Substitutions in a minibinder against DNA polymerase epsilon subunit D

The binder covers a largely helical surface of DNA polymerase epsilon subunit D isoform X1, from rosids, where aromatic and aliphatic side chains lie among charged ones. It is a minibinder of 93 residues with four helices.

Target sequence: MEKKIVAGIEELPKTIVRRVVKEKLSQCSRDQDISVNKDSLLAFCESARIFIHYLSATFLSRANDICKESKRQTIKAEDVLKALEDMEFPELVRPLKASLNGE

Starting binder sequence: SNFLLKLFSSKDSSKSKEAIKEFVKGFFSALKGGGDKKEAKKFLFFADIFLEIFLEYAKSEEDDEETKIFVKLYEVIKEKIEKKLKELEEEES

Modelled complex:
């Protein structure tokens, strides 16, 4: 369960990474011929992997504590919403609630 | 980019983790409206890229409720990033 969120991160697909990076850099420069060399691609892959892992672990740690306090083994949306308030991101609570209900 | 090359040139993954931990702290500050404007734009720009990569990957791979919740959380965070970047660009003349 937790390993699925982070396990796939160890090997981010280079095709996705290259496409997203190229698109974002092209938007900044308005140059559609931007290429991403091998070293830059590897740096983006590694940085993205570690960023998502650490960001997820941060939110997951607080949400998991709330989940355990409620005697549950599986994190629910309410645990994540509470974690947002505890981490001083209350402005994200309403949009997340809306997204979860709109599905 | 010099920031990404620093991270990559470190063959010790603990140095990469330390650099990313500092990046995440700066990102949280930038998201809340704090910090230097130039630095905030850098944190938000790269976080936007990292989250978009993850969202494209995770949506094709999502298969449990916890992953779905975090995908939606990151979509909301990405929307906030885009709004902040627009605000910071409008403050420059």
């Amino acid at each position: 369960m937790e390993k699925k969120i982070v396990a796939g991160i160890e090997e981010l697909p280079k095709t996705i990474v290259r496409r997203v990076v190229k698109e974002k850099l092209s938007q900044c420069s308005r140059d559609q011929d931007i290429s991403v060399n091998k070293d830059s691609l590897l740096a983006f892959c590694e940085s993205a992997r570690i960023f998502i892992h650490y960001l997820s672990a941060t939110f997951l740690s607080r949400a998991n504590d709330i989940c355990k306090e409620s005697k549950r083994q599986t994190i629910k949306a309410e645990d994540v919403l509470k974690a947002l308030e505890d981490m001083e991101f209350p402005e994200l609570v309403r949009p997340l609630k809306a997204s979860l209900n709109g599905e | 980019s010099n920031f990404l090359l620093k991270l990559f040139s470190s063959k010790d993954s603990s140095k990469s983790k330390e650099a990313i931990k500092e990046f995440v702290k700066g990102f949280f500050s930038a998201l809340k409206g704090g910090g230097d404007k130039k630095e905030a734009k850098k944190f938000l720009f790269f976080a936007d890229i990292f989250l978009e990569i993850f969202l494209e990957y995770a949506k094709s791979e999502e298969d449990d409720e916890e992953t779905k919740i975090f995908v939606k959380l990151y979509e909301v965070i990405k929307e906030k990033i885009e709004k902040k970047l627009k605000e910071l660009e409008e403050e420059e003349s």

In the starting design, binder helix 2 lies against target F51, Y54, L55 and F89. Helix 3 shares target F51 and extends across target F44, K24, V20 and L12, while helix 4 meets target F59, V80, L84 and L96. All structures and binding outcomes described here are computed, and none is measured.

Each variant is made from the running best, initially the starting design, and compared with it. Residues belong to the binder unless identified as the target's.

1. E61Q replaces a loop glutamate that has no lasting contact with the target. Set against the running best, the variant is predicted to bind tighter. Q61 rests against target I5, and losing the charge may make it easier to approach this nonpolar side chain. E61Q is carried forward.

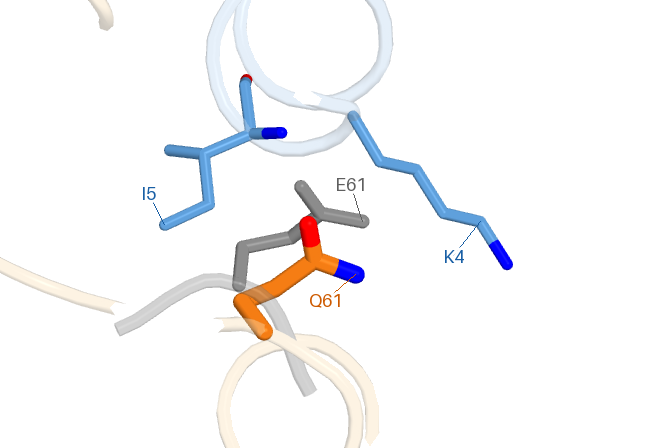
E61Q is shown near target K4 and I5, with the old side chain in gray, the new one in orange and target residues in blue. Only one of the repeated predictions is pictured each time, with dashes for its possible hydrogen bonds; the description keeps to bonds found in a majority of the models.

2. F8W enlarges a loop phenylalanine that makes no consistent target contact in the running best. With that design as the baseline, the substitution leaves predicted affinity about level. W8 reaches target H53, and F70 gains a contact with target S56, but these additions apparently contribute little. F8 is retained.

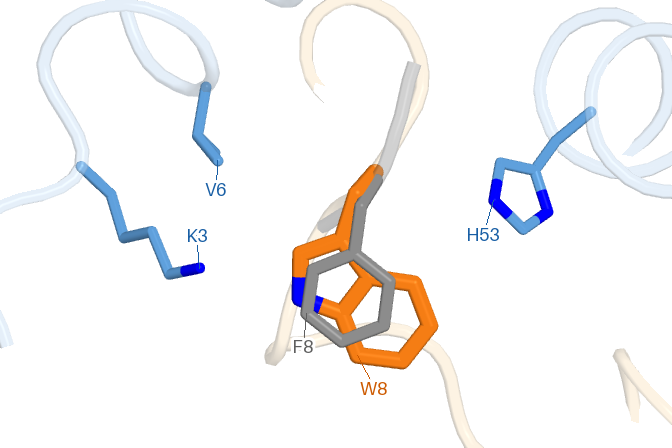
F8W is shown with target K3, V6 and H53.

3. F50P and E56N both alter helix 3, where F50 lies against target S47, A48 and F51, and E56 touches target I16 and forms a salt bridge with target R19. For this binder, the pair is predicted to hinder binding severely. P50 meets target A48, F51 and I52, N56 has no stable partner, and F45, F46 and L51 lose hydrophobic contacts. Proline may distort the helix, and the lost salt bridge may add to the cost, but the effects cannot be separated. Neither substitution is kept.

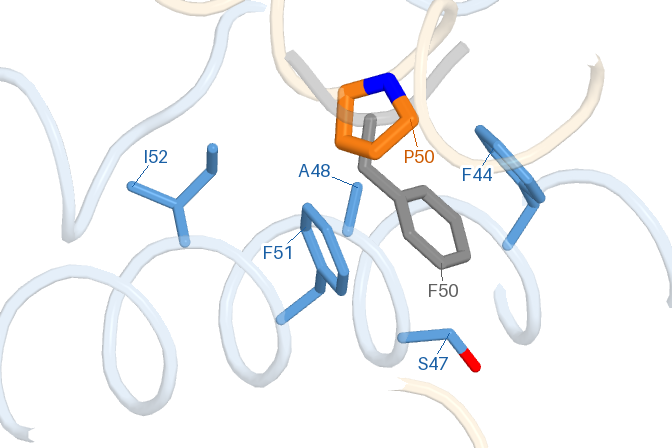
F50P is shown with target F44, S47, A48, F51 and I52.

4. F28L in helix 2 is combined with F50Y in helix 3. F28 contacts target L55, T58, F59, M87 and F89, while F50 contacts target S47, A48 and F51. Carrying both substitutions, the binder is expected to bind better than the running best. L28 keeps only target L55 and F89, whereas Y50 holds its former partners and adds target F44. V24 also gains target L55. Unlike proline, tyrosine preserves the ring and the helical backbone, and its longer reach may help, although neither substitution is tested alone. Both are carried forward.

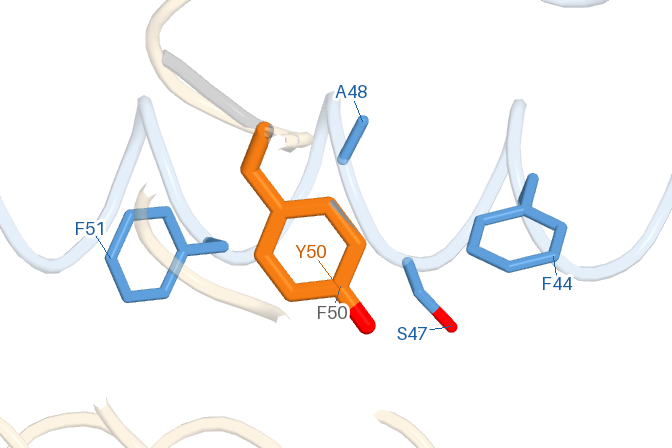
F50Y is shown with target F44, S47, A48 and F51.

5. K17D reverses the charge of a helix 2 residue that leans on target Y54. When binding is modelled for this variant, the result is a loss relative to the running best. D17 still touches target Y54, but K72 loses its salt bridge with target E103, and Y57 leaves target I16. The short aspartate probably covers an aromatic ring less well than lysine and is less suited to a helix. K17 stays.

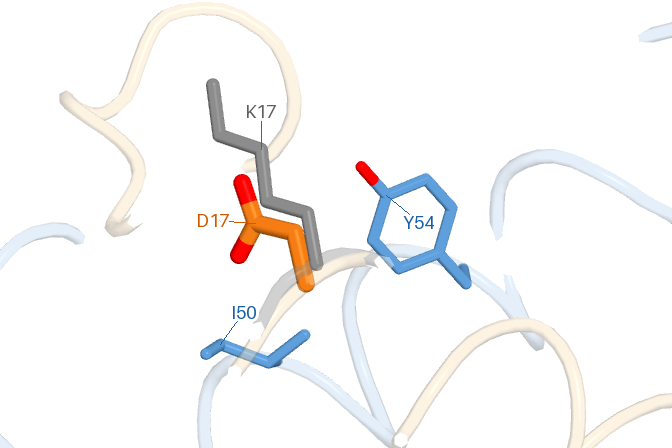
K17D is shown beside target I50 and Y54.

6. D64S replaces a loop aspartate with no persistent target contact. Compared with the running best, the variant is predicted to bind more weakly. S64 only grazes target K4, and Y50 gains a hydrogen bond to target S47. These contacts do not account for the loss, and the substitution is dropped.

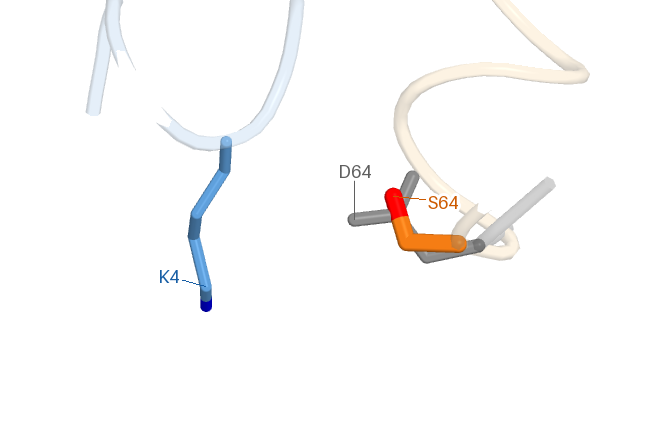
D64S is shown near target K4.

7. F45M changes a helix 3 phenylalanine that sits against target L25 and C28. Relative to the running best, the substitution lowers computed affinity. M45 retains target C28 but loses target L25, suggesting that a flexible chain covers this patch less fully than a broad ring. The hydrogen bond from Y50 to target S47 appears again without making up the difference. F45 is retained.

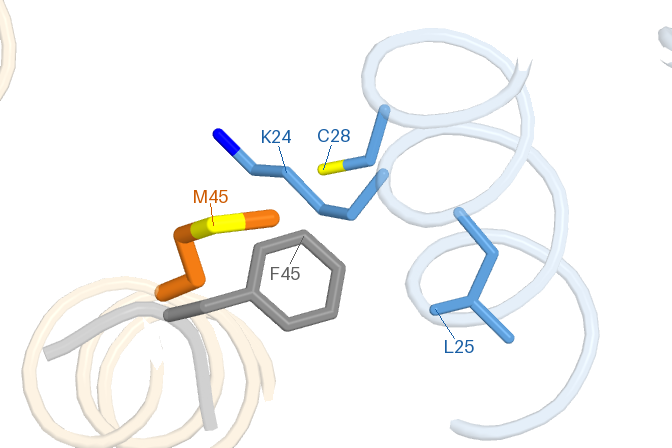
F45M is shown with target K24, L25 and C28.

8. D63L replaces a loop aspartate that pairs with target K4 in the starting design but has no stable partner in the running best. In this binder, the substitution is predicted to help binding. L63 has no lasting target contact either, while E56 loses its packing against target I16, and I69 against target K76. The contacts leave the gain unexplained, though a change in the loop's preferred shape is possible. D63L is carried forward.

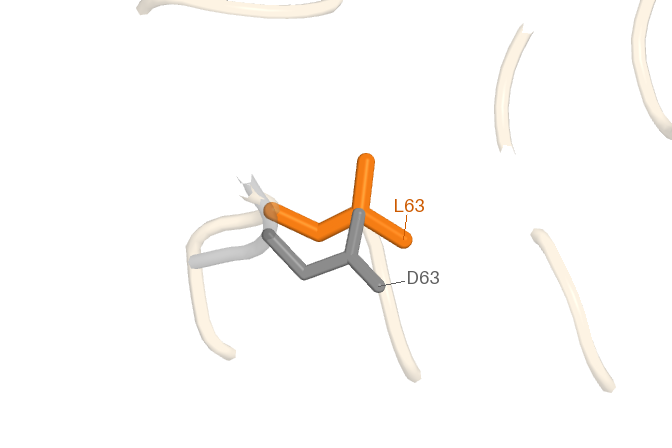
D63L is shown with no target residue near enough to be drawn.

9. Y74T shortens a helix 4 tyrosine that touches target L55 and hydrogen-bonds to the side chain and backbone of target S56. With threonine here, the binder is expected to bind much like the running best. T74 no longer engages the target, and neighbouring contacts rearrange: L28 moves to target F59, and L51 reaches target L55. This repacking may compensate, or the hydrogen bonds may be worth little. Y74 stays.

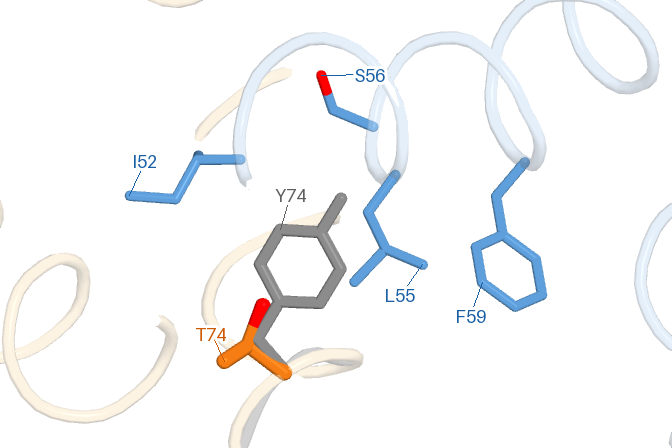
Y74T is shown with target I52, L55, S56 and F59.

10. L31D and K78R alter a helix 2 leucine resting on target F89 and a helix 4 lysine close to the like charge of target K24. Modelling this variant's binding gives a large loss against the running best. D31 loses the contact, R78 remains near target K24, and the binder shifts on the target, with L4 and L7 losing contacts. Placing a carboxylate beside an aromatic ring is a plausible cause, but the arginine could also contribute. Both are discarded.

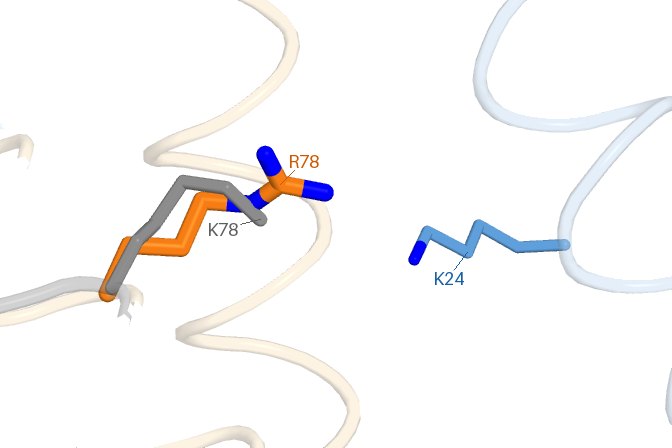
K78R is shown near target K24.

11. K72M and I77V lie in helix 4, where K72 contacts target S99 and L100, and I77 contacts target F59 and L92. The variant and the running best are predicted to bind about equally. M72 keeps the same partners, whereas V77 loses target F59 and only brushes target L92. Either both changes are tolerated or their effects cancel. Neither is adopted.

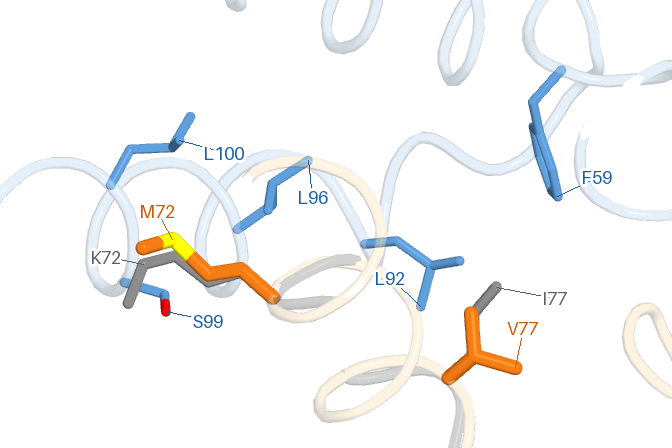
K72M and I77V are shown with target F59, L92, L96, S99 and L100.

12. S16L and D48N replace a helix 2 serine hydrogen-bonded to target E46 and a helix 3 aspartate salt-bridged to target K24. Taking the running best as the baseline, the pair keeps predicted affinity roughly unchanged. L16 settles against target I50, and N48 makes only glancing contact with target K24. New nonpolar packing may offset the lost polar bonds, or those bonds may add little in competition with water. The running best stands.

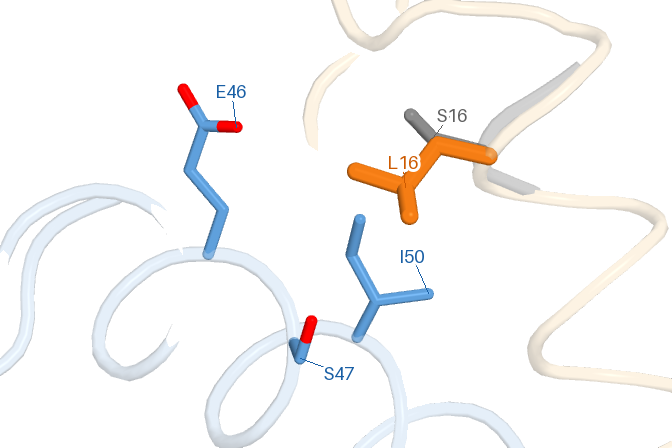
S16L is shown with target E46, S47 and I50.

13. F27Y adds a hydroxyl to a helix 2 ring that lies against target F51 and L55. For this binder, the substitution greatly hinders modelled binding. Y27 keeps both partners, but L28 trades target L55 for target F59, and S16 loses its hydrogen bond to target E46. The likely cost is burial of a polar group in a hydrophobic site with no hydrogen-bond partner. F27 is retained.

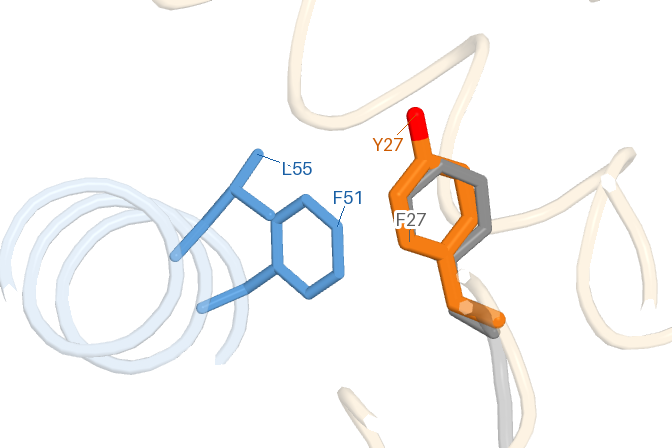
F27Y is shown beside target F51 and L55.

14. A47K puts a long, charged side chain in place of a helix 3 alanine that touches target F51. Carrying A47K, the binder is predicted to bind far worse than the running best. K47 still meets target F51, but helix 2 forms new contacts with target Y54 and T58, while L4 and L7 in helix 1 lose contacts. The site probably has little room for lysine and little means of stabilizing its charge. A47 stays.

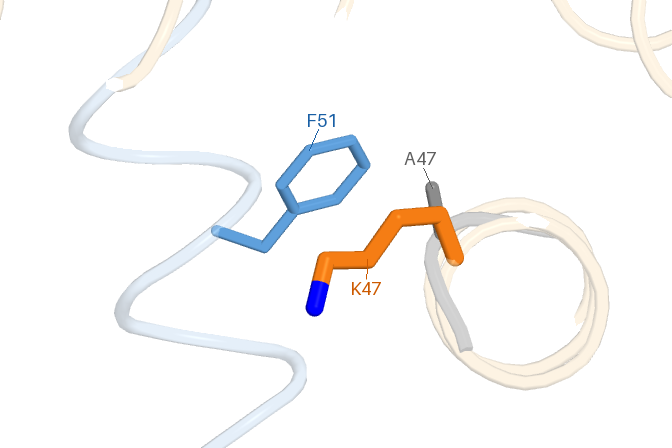
A47K is shown beside target F51.

15. F54L removes a helix 3 ring that contacts target I52. The binding computed for this variant falls short of the running best. L54 touches target I9 as well as I52, yet L4 loses target S56, and L7 loses its packing and backbone hydrogen bond with target R49. The larger ring may help hold helix 1 in position. F54 is retained.

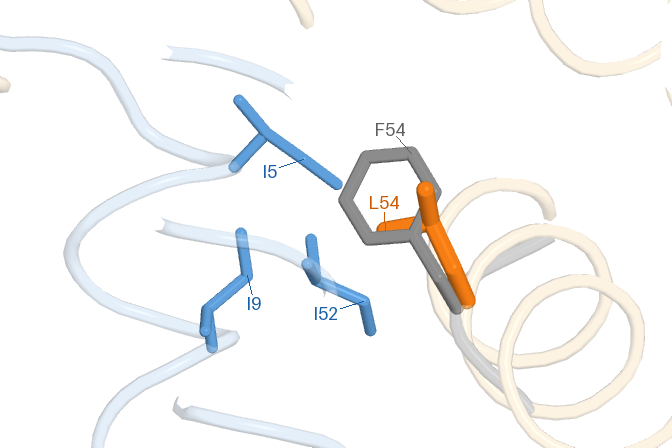
F54L is shown with target I5, I9 and I52.

16. E66I replaces a helix 4 glutamate lying against target L60. Compared with the running best, the variant is expected to bind about the same. I66 contacts target I75 instead, which appears to be an even exchange of nonpolar partners. The substitution is not kept.

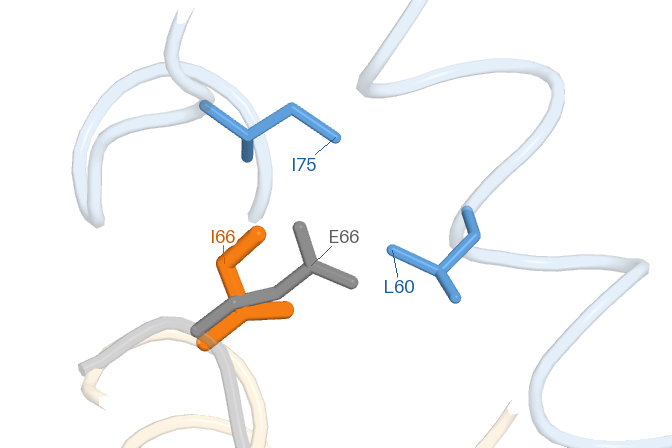
E66I is shown with target L60 and I75.

17. L73F enlarges a helix 4 leucine seated among target F59, L84 and L96. Against the running best, the substitution sharply lowers predicted affinity. F73 has the same partners, but V24 and L28 both lose target L55, and E66 moves from target L60 to the backbone of target I75. The ring probably overfills the pocket and disturbs the surrounding packing. L73 stays.

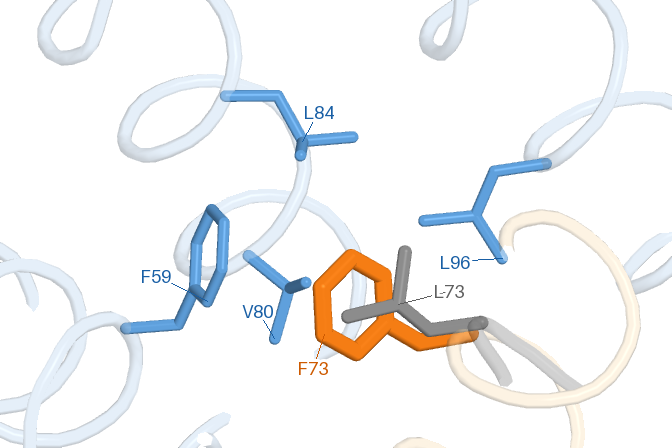
L73F is shown with target F59, V80, L84 and L96.

The best design overall is variant 8, which carries F28L, F50Y, E61Q and D63L. It is predicted to bind far better than the starting design, and its interface is modelled with confidence.

Final binder sequence: SNFLLKLFSSKDSSKSKEAIKEFVKGFLSALKGGGDKKEAKKFLFFADIYLEIFLEYAKSQELDEETKIFVKLYEVIKEKIEKKLKELEEEES

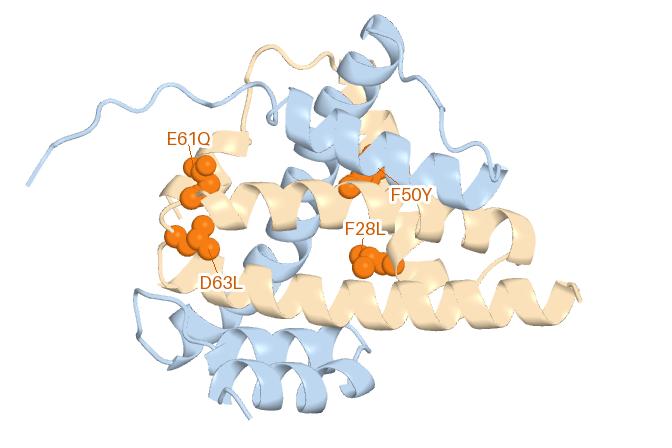
The final complex is shown with the target in pale blue, the binder in pale orange and the side chains that differ from the start as orange spheres.

The predictions favor a closely fitted hydrophobic surface around target F51 and L55, supplied by binder helices 2 and 3. They prefer phenylalanine to tyrosine at position 27 and a small alanine to lysine at 47. Along helix 3, phenylalanine does better than the smaller replacements tried at 45, facing target L25 and C28, and at 54, facing target I52. In helix 4, leucine at 73 suits the pocket formed by target F59, L84 and L96. Leucines at 28 and 31, facing target F89, and an aromatic ring at 50 also belong to the favored design, although the evidence for them comes only from paired substitutions.

Outside this core, the predictions favor lysine at 17 against target Y54 and, in the loop before helix 4, uncharged residues at 61 and 63 with aspartate kept at 64. Positions 8, 66 and 74 tolerate the changes tried, as do the pairs 16 with 48 and 72 with 77, so several hydrogen bonds and a salt bridge appear replaceable. The changes to avoid are charge or a buried hydroxyl at positions 47 and 27 respectively, extra bulk at 73 and, with less certainty about the cause, aspartate at 31 or proline within helix 3.